# Mutating an antibody Fv against an ankyrin repeat protein

The target is an ankyrin repeat domain-containing protein from Peronosporaceae.

Target sequence: MKKGDVSWRSKQRAFLDAAADGNLAAVDTWLEGRDDGKGDVNATMGEGWTALQYAVAHARLAIVQRLLQESAIDLNATTM

Starting Fv, numbered sequentially along its heavy and light chains: VH: QVQLVQSGAEVKKPGSSVKVSCKASGGDILSQPMSWVRQAPGQGLEWMGGILPVVGTANYAQKFQGRVTITADESSAYMELSSLRSEDTAVYYCATREYIGLEAVNAYWGQGTLVTVSS VL: DIQMTQSPSTLSASVGDRVTITCRASQNIDGDLAWYQQKPGKAPNLLIYKASTQHTGVPSRFSGSGSGTEFTLTISSLQPDDLATYYCQQYDDKMTFGQGTKVEVK

The predicted pose of the binder on its target:
Amino acid sequence: MKKGDVSWRSKQRAFLDAAADGNLAAVDTWLEGRDDGKGDVNATMGEGWTALQYAVAHARLAIVQRLLQESAIDLNATTM
Amino acid sequence: QVQLVQSGAEVKKPGSSVKVSCKASGGDILSQPMSWVRQAPGQGLEWMGGILPVVGTANYAQKFQGRVTITADESSAYMELSSLRSEDTAVYYCATREYIGLEAVNAYWGQGTLVTVSS
Amino acid sequence: DIQMTQSPSTLSASVGDRVTITCRASQNIDGDLAWYQQKPGKAPNLLIYKASTQHTGVPSRFSGSGSGTEFTLTISSLQPDDLATYYCQQYDDKMTFGQGTKVEVK
């Protein structure tokens, strides 16, 4: 399944919302992947904010720690 | 509840820069993105970019990359547009989303700042 | 960038008429679409988000529908207070507004 299809975009929205809300299980669902592939840890929607930036902005420590485990994480997206 | 109050109207010469401020009060809105949207007279709305104030990171629309700088402090966001031209004459709005939902939609808007660029 | 095309550009209708405004995206944006109302001299006011969800306090006569690339804002019974320009906005990738639909009330 391609990353630009309807299902993929809905999952991408859910991932970013989960990072802001502190929902670790939903973050794990995106990052661990499924039959349709792993989610991009640096995915953005709308104005271009990443999950890491949202997690930092909302002080979601567990989410930040989880995201930092990903080798592909873009650490230059924040000023922490 | 949430209020965004912008700086006053400005008249600028071509080639100069303008910096518009947007003071936020009420709620914890600076943990959400703050967007800048402009509207030329008689024209539609155009997103310029935004900032996530707590993190300090700004993102820009491709059209404005290189000419616009968006910054923030604890209570305000700022948009500076350089190398002004007559077609930059517009009302400039700051706007922010509601805290919950994280949809990139703007529920709260400043009153607008008219910037007129003329020789 | 995702282009948003509204139609019509201008419409004139009578009080009580059903008004329909269409917005088309240049690519699939799922339901990541908002509608705004802007009255002369005022900032835009959020009406609808997620294609069909009314923002708090918006009169029930305003409704949204659609998904993917084609979206509709409907005013079930036009009121004098609905004199405004209406904009759609996608928020799937960056923010892009339609060019606006000016609604004139006879």

Every structure and binding outcome here comes from computation rather than experiment.

## Design 1: heavy R97P and Y99F

Problem: Heavy Arg97 forms a salt bridge with target Glu47 and a hydrogen bond with target Tyr54, while heavy Tyr99 rests against target His58. What happens with proline and phenylalanine in their places?

Solution: The pair is predicted to be harmless, and the starting Fv remains the reference. Neither new residue keeps a steady target contact. Heavy Leu102 gains packing against target Met45, which may compensate.

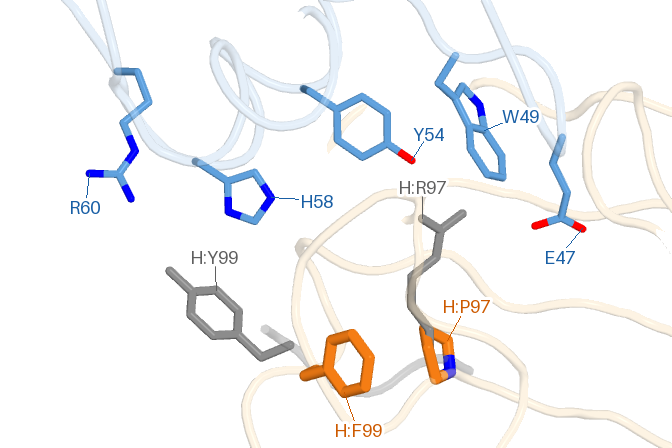
Heavy R97P and Y99F, with old side chains gray, new ones orange, and target residues including Glu47, Tyr54 and His58 blue. These views use one predicted model apiece and draw its polar contacts as dashes; the text goes by what most predictions agree on, which may be fewer bonds.

## Design 2: heavy R97E, light D30S

Problem: Heavy Arg97 pairs with target Glu47, and light Asp30 lies against target Val6 and Arg9. How do glutamate and serine compare?

Solution: Predicted affinity decreases, so the reference stays. No reliable binding pose emerges. Since proline was tolerated at heavy 97, repulsion from target Glu47 is a likelier cause than the lost salt bridge, though light D30S may contribute.

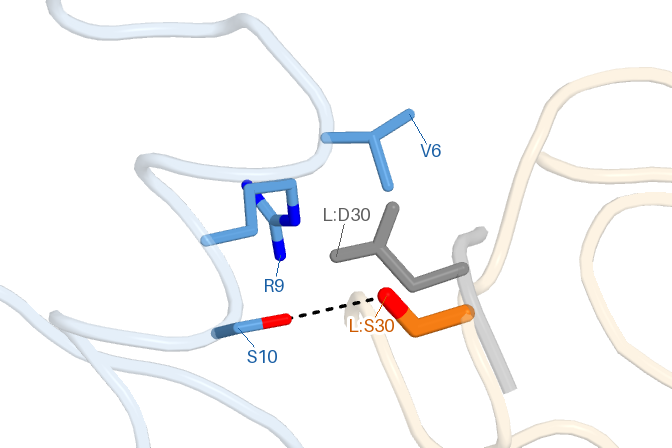
Light D30S beside target Val6, Arg9 and Ser10.

## Design 3: heavy L52K and V54N, light D30T

Problem: Heavy Leu52 contacts target Trp49, Gln53 and Ala57, heavy Val54 also meets that alanine, and light Asp30 touches target Val6 and Arg9. What do lysine, asparagine and threonine do?

Solution: They are predicted to diminish binding greatly and are dropped. The pose is uncertain, but charged and polar groups probably suit this largely nonpolar patch under CDR-H2 poorly.

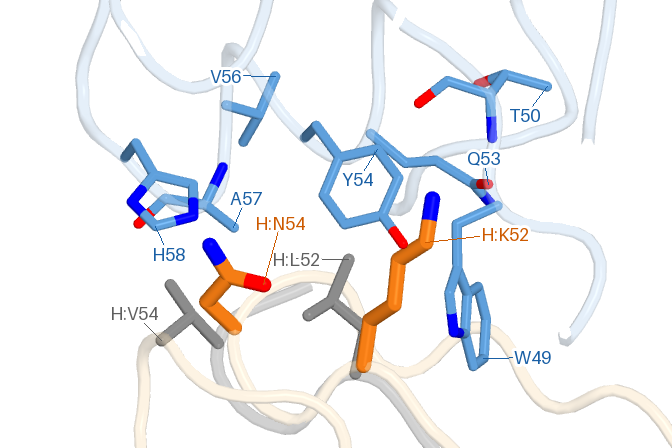
Heavy L52K and V54N, overlaid on the reference pose, near target Trp49, Gln53 and Ala57.

## Design 4: light D30E, Y91R and D92P

Problem: Light Asp30 touches target Val6 and Arg9, and light Tyr91 grazes target Gly46. Light Asp92 makes a salt bridge with target Arg9 and backbone hydrogen bonds to target Arg9 and Gly46. What follows from replacing all three?

Solution: The design underperforms in silico and is set aside. Its contacts cannot be assigned confidently. Removing an acid and adding arginine may disfavor the approach to target Arg9, and proline could distort CDR-L3.

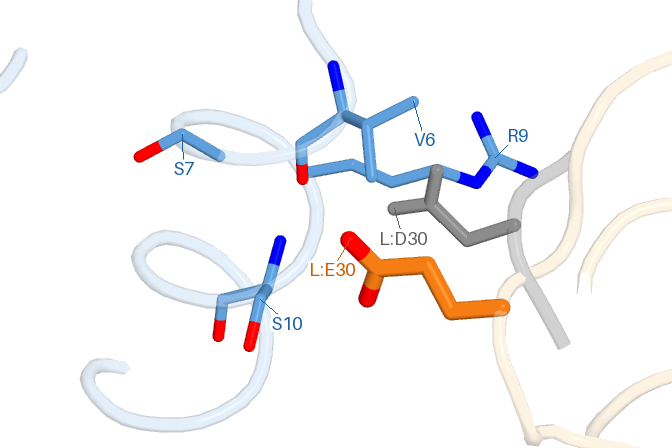
Light D30E with target Val6, Ser7, Arg9 and Ser10.

## Design 5: heavy G50I, light Y91Q

Problem: Heavy Gly50 only brushes target Glu47 and Trp49, as light Tyr91 does target Gly46. How do isoleucine and glutamine fare?

Solution: The pair is predicted to be very harmful, and the reference stands. No dependable pose is found. Glycine may leave room for target Trp49 that isoleucine takes away, although the light mutation could also matter.

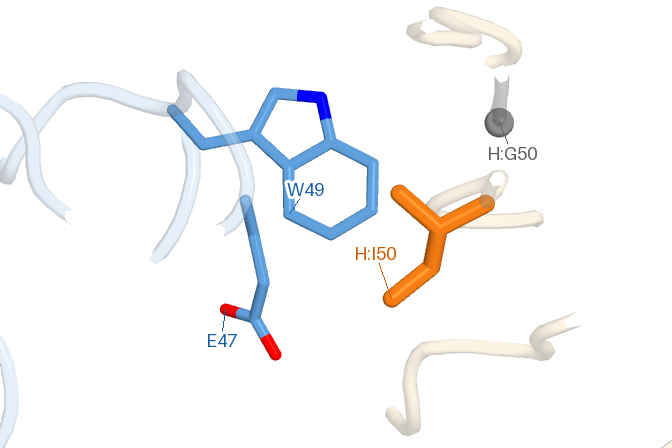
Heavy G50I next to target Glu47 and Trp49.

## Design 6: heavy Q32D and N59V

Problem: Heavy Gln32 grazes target His58. Heavy Asn59 hydrogen-bonds to the target backbone at Glu47 and Gly48 and leans on target Trp49. What changes with aspartate and valine?

Solution: Predicted affinity holds steady, so the reference is kept. Heavy Val59 packs against target Glu47 and Trp49. Heavy Ser35 and Trp47 lose their hydrogen bonds to target Glu47, perhaps offset by new ones from heavy Ser31 and Thr57 to target Ala57 and Trp49.

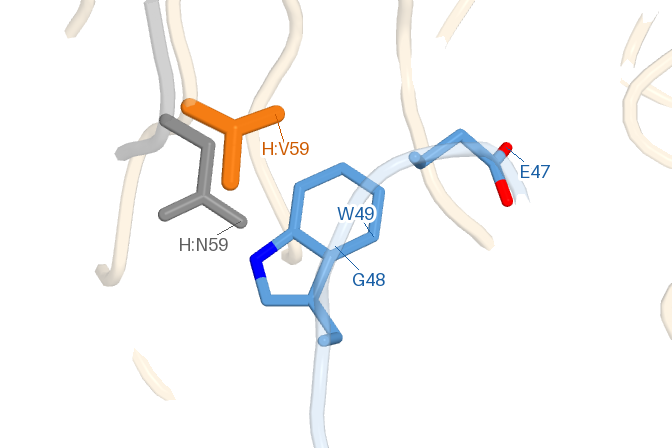
Heavy N59V beside target Glu47, Gly48 and Trp49.

## Design 7: heavy P33I, V55I and L102V

Problem: Heavy Pro33 sits against target Trp49, and heavy Leu102 against target Asp17. Heavy Val55 contacts target Gln53, Val56, Ala57 and Thr78, with a backbone hydrogen bond to target Thr79. What do these nonpolar swaps do?

Solution: They are predicted to boost binding, and this design becomes the reference. Heavy Ile33 keeps target Trp49, while heavy Ile55 retains only target Gln53 and Val56. Heavy Val102 nestles among target Arg13, Leu16, Asp17, Met45 and Tyr54. The backbones of heavy Ile100 and Gly101 gain hydrogen bonds to target His58 and Tyr54. The shorter valine may let CDR-H3 settle closer, but no mutation is tested alone.

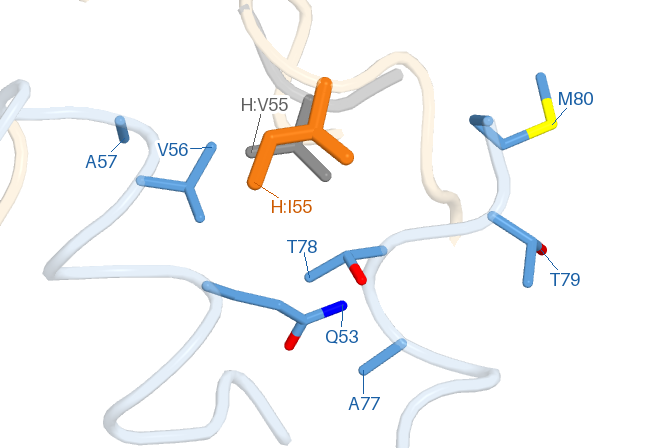
Heavy V55I among target Gln53, Val56, Ala57 and Thr78.

## Design 8: heavy I33L, G50N and V54Q

Problem: Heavy Ile33 rests on target Trp49, heavy Gly50 skims target Glu47 and Trp49, and heavy Val54 meets target Ala57. How do leucine, asparagine and glutamine compare?

Solution: Predicted affinity decreases sharply, and none is kept. The pose is unresolved. As in design 5, a side chain at heavy 50 may crowd target Trp49, though the other mutations cannot be excluded.

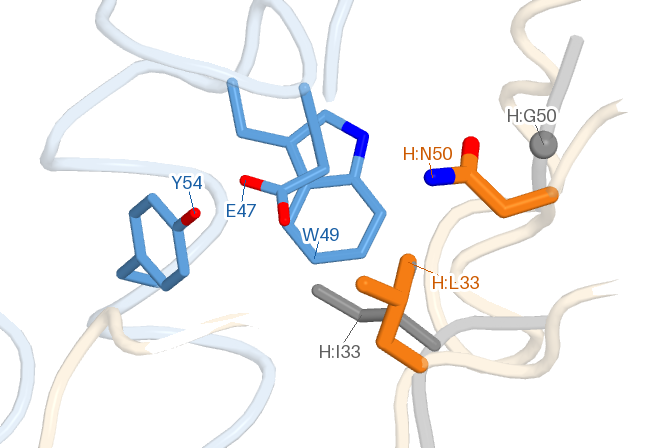
Heavy I33L and G50N with target Glu47, Trp49 and Tyr54.

## Design 9: heavy N59Y, light K94A

Problem: Heavy Asn59 engages target Glu47, Gly48 and Trp49, while light Lys94 shares a backbone hydrogen bond with target Gly46. What happens with tyrosine and alanine?

Solution: The pair is expected to reduce affinity greatly and is discarded. No trustworthy pose results. Heavy 59 accepted valine, and light 94 makes its contact through the backbone, so the bulky ring is a plausible cause.

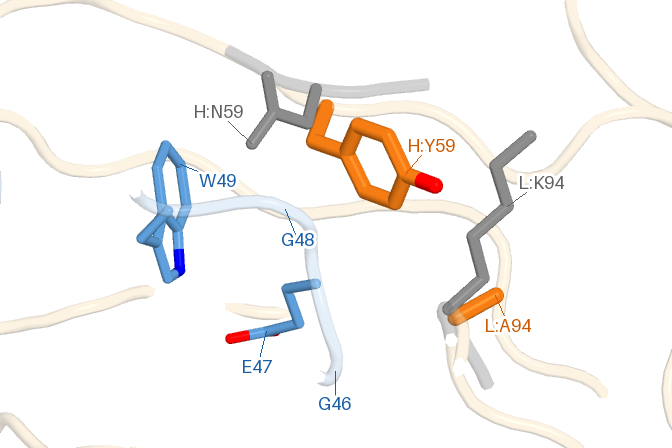
Heavy N59Y and light K94A along target Gly46 to Trp49.

## Design 10: heavy T57K and A58P, light D30G

Problem: Heavy Thr57 lies against target Trp49, which heavy Ala58 only brushes. Light Asp30 now just grazes target Arg9 and Ser10. What do lysine, proline and glycine bring?

Solution: The set is predicted to be harmful, leaving the reference in place. Heavy Lys57 trades target Trp49 for Met80, while heavy Pro58 and light Gly30 make only faint contact. Leaving the tryptophan may cost more than heavy Ala104 gains by newly touching target Glu47.

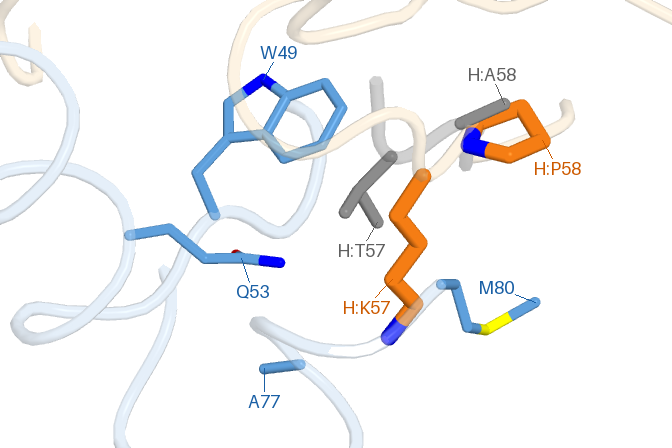
Heavy T57K and A58P near target Trp49, Gln53, Ala77 and Met80.

## Design 11: heavy L52Y, light D30T

Problem: Heavy Leu52 fits against target Trp49, Gln53 and Ala57, and light Asp30 skims target Arg9 and Ser10. How do tyrosine and threonine fare?

Solution: The design badly underperforms in silico and is dropped. It has no convincing pose. With design 3, this suggests heavy 52 needs leucine's size and nonpolar character, although both designs also carry light D30T.

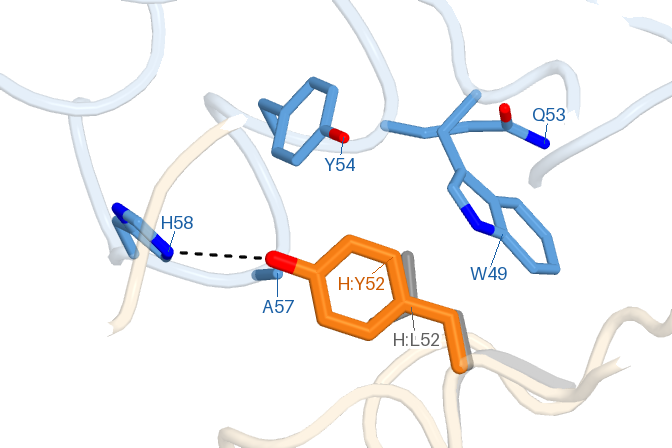
Heavy L52Y facing target Trp49, Gln53 and Ala57.

## Design 12: heavy I100L, light M95T

Problem: Heavy Ile100 contacts target Tyr54, Ala57 and His58, and its backbone hydrogen-bonds to that histidine. Light Met95 leans on target Glu47. What follows from leucine and threonine?

Solution: The pair is predicted to be helpful, and both join the reference. Heavy Leu100 keeps target Tyr54 and His58, while light Thr95 hardly reaches the target. Heavy Arg97 regains its hydrogen bond to target Tyr54, and heavy Ala104 meets target Glu47. The smaller threonine may free space, though either mutation could be responsible.

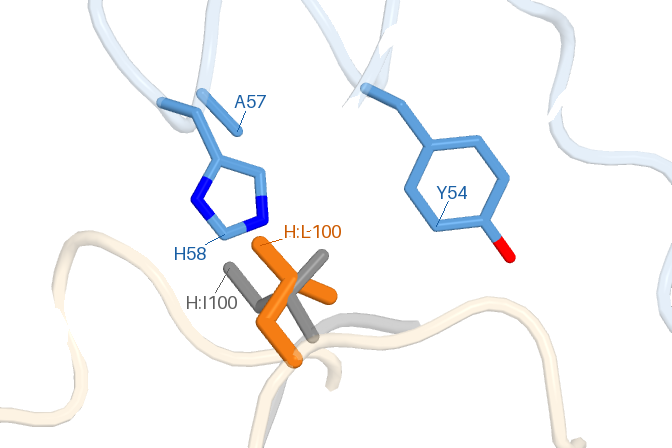
Heavy I100L with target Tyr54, Ala57 and His58.

## Design 13: heavy S31D, light D32G

Problem: Heavy Ser31 brushes target Ala57, and light Asp32 forms a salt bridge with target Arg13. What do aspartate and glycine do?

Solution: The pair is predicted to be harmless but is not adopted. Both new residues make only glancing contact, so the salt bridge disappears. A new backbone hydrogen bond from heavy Val102 to target Asp17 may balance the loss.

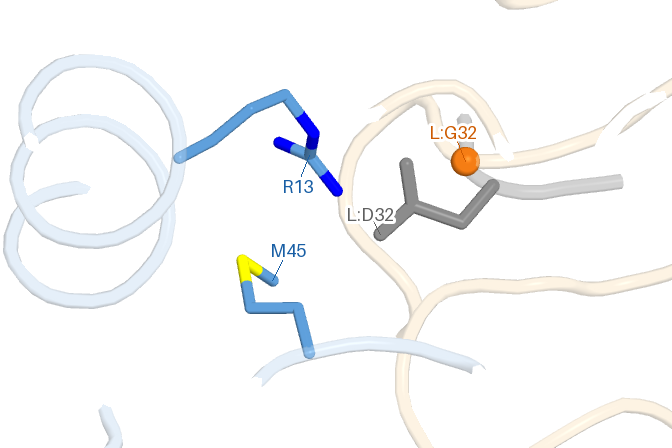
Light D32G beside target Arg13 and Met45.

## Design 14: heavy G101R and A104T, light D93E

Problem: Heavy Gly101 grazes target Tyr54, heavy Ala104 rests on target Glu47, and light Asp93 skims target Gly46. How do arginine, threonine and glutamate compare?

Solution: Predicted affinity increases, making this the reference. Heavy Arg101 forms salt bridges with target Asp17 and Asp21, and light Asp30 gains one with target Arg9. Heavy Thr104 has no stable contact, and light Glu93 stays peripheral. Matching the acids on the target helix is the likeliest explanation, though the arginine is not tested separately.

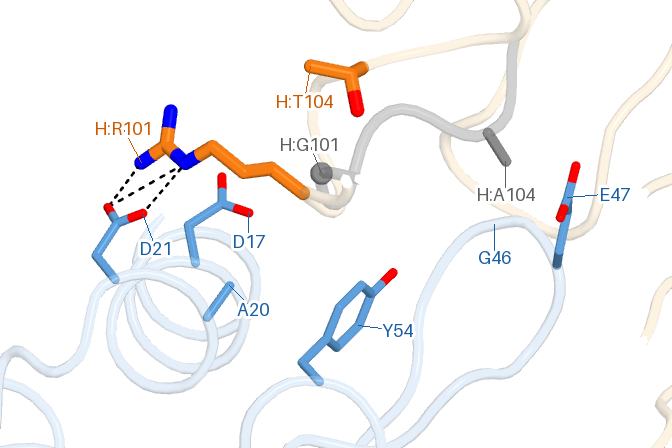
Heavy G101R and A104T with target Asp17, Asp21, Glu47 and Tyr54.

## Design 15: heavy G50F and L100F, light K94Y

Problem: Heavy Gly50 brushes target Trp49, and heavy Leu100 engages target Tyr54 and His58. Light Lys94 pairs backbone to backbone with target Gly46. What happens when all three become aromatic?

Solution: They are predicted to diminish binding severely, and the reference stays. No pose is reliable. Crowding at heavy 50 would fit the isoleucine and asparagine results, but the other rings may contribute.

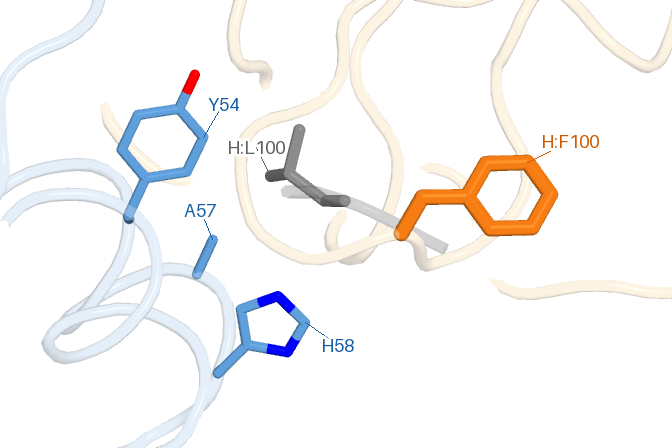
Heavy L100F, overlaid on the reference pose, near target Tyr54, Ala57 and His58.

## Design 16: heavy N59K, light K94T

Problem: Heavy Asn59 hydrogen-bonds to the backbone of target Glu47 and Gly48 and touches target Trp49. Light Lys94 bonds to target Gly46. How do lysine and threonine fare?

Solution: Predicted affinity is essentially unchanged, and neither is carried forward. Heavy Lys59 still bonds to target Gly48 and lies against target Trp49. Light Thr94 preserves the backbone hydrogen bond, which presumably does not require lysine's side chain.

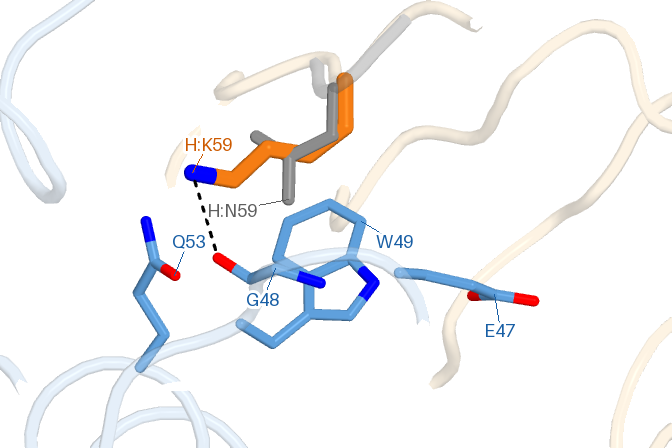
Heavy N59K beside target Glu47, Gly48, Trp49 and Gln53.

## Design 17: heavy S35F and Y99N, light D32S

Problem: Heavy Ser35 grazes target Glu47, heavy Tyr99 rests on target His58, and light Asp32 pairs with target Arg13. What do phenylalanine, asparagine and serine do?

Solution: They are expected to reduce affinity greatly and are not kept. Heavy Phe35 presses on target Glu47, heavy Asn99 loses steady contact, and light Ser32 hydrogen-bonds to target Arg13. Light Asp30 loses its salt bridge to target Arg9. Lost contacts at heavy 99 and light 32 were tolerated before, so bulk at heavy 35 is the leading suspect.

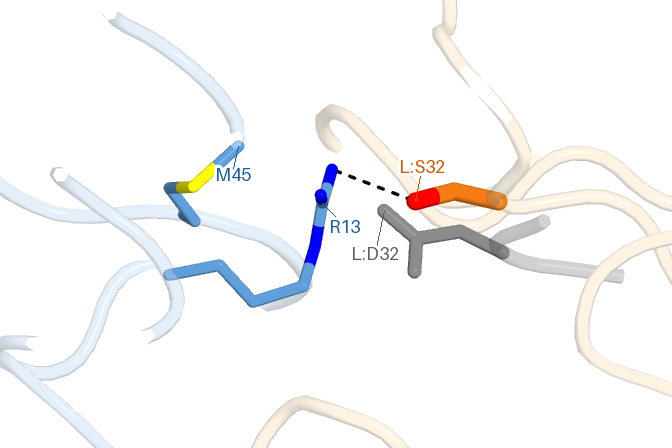
Light D32S with target Arg13 and Met45.

## The final design

Design 14 is the overall best and far outperforms the starting Fv in silico, with a moderately confident predicted interface. It carries heavy P33I, V55I, I100L, G101R, L102V and A104T, plus light D93E and M95T.

Final sequence: VH: QVQLVQSGAEVKKPGSSVKVSCKASGGDILSQIMSWVRQAPGQGLEWMGGILPVIGTANYAQKFQGRVTITADESSAYMELSSLRSEDTAVYYCATREYLRVETVNAYWGQGTLVTVSS VL: DIQMTQSPSTLSASVGDRVTITCRASQNIDGDLAWYQQKPGKAPNLLIYKASTQHTGVPSRFSGSGSGTEFTLTISSLQPDDLATYYCQQYDEKTTFGQGTKVEVK

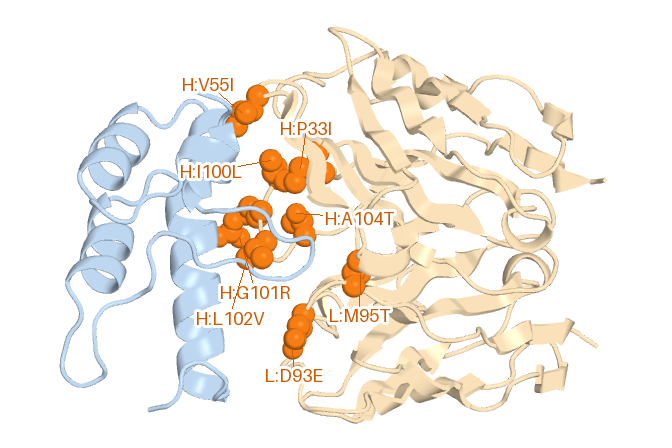
The whole final complex, with the target pale blue, the binder pale orange, and side chains that differ from the start as orange spheres.

## What this target wants

The predictions favor aliphatic side chains at heavy 33, 52 and 55, covering target Trp49, Gln53, Val56 and Ala57. In CDR-H3, they favor heavy Leu100 against target Tyr54, a basic heavy Arg101 facing target Asp17 and Asp21, and a compact heavy Val102 beside target Leu16.

Light Asp30, Asp32 and Asp92 complement target Arg9 and Arg13, though light Asp32 appears dispensable. The target's Gly46 to Trp49 loop is held by heavy Trp47, Asn59 and Arg97 and the backbones of light 92 and 94. Heavy 59 also tolerates valine or lysine, and heavy 97 proline.

The predictions disfavor replacing heavy Gly50, placing aromatic rings at heavy 35, 52 or 59, and introducing lysine at heavy 52 or 57, glutamate at heavy 97 or proline at light 92. Each of these preferences is inferred from mutations made in combination.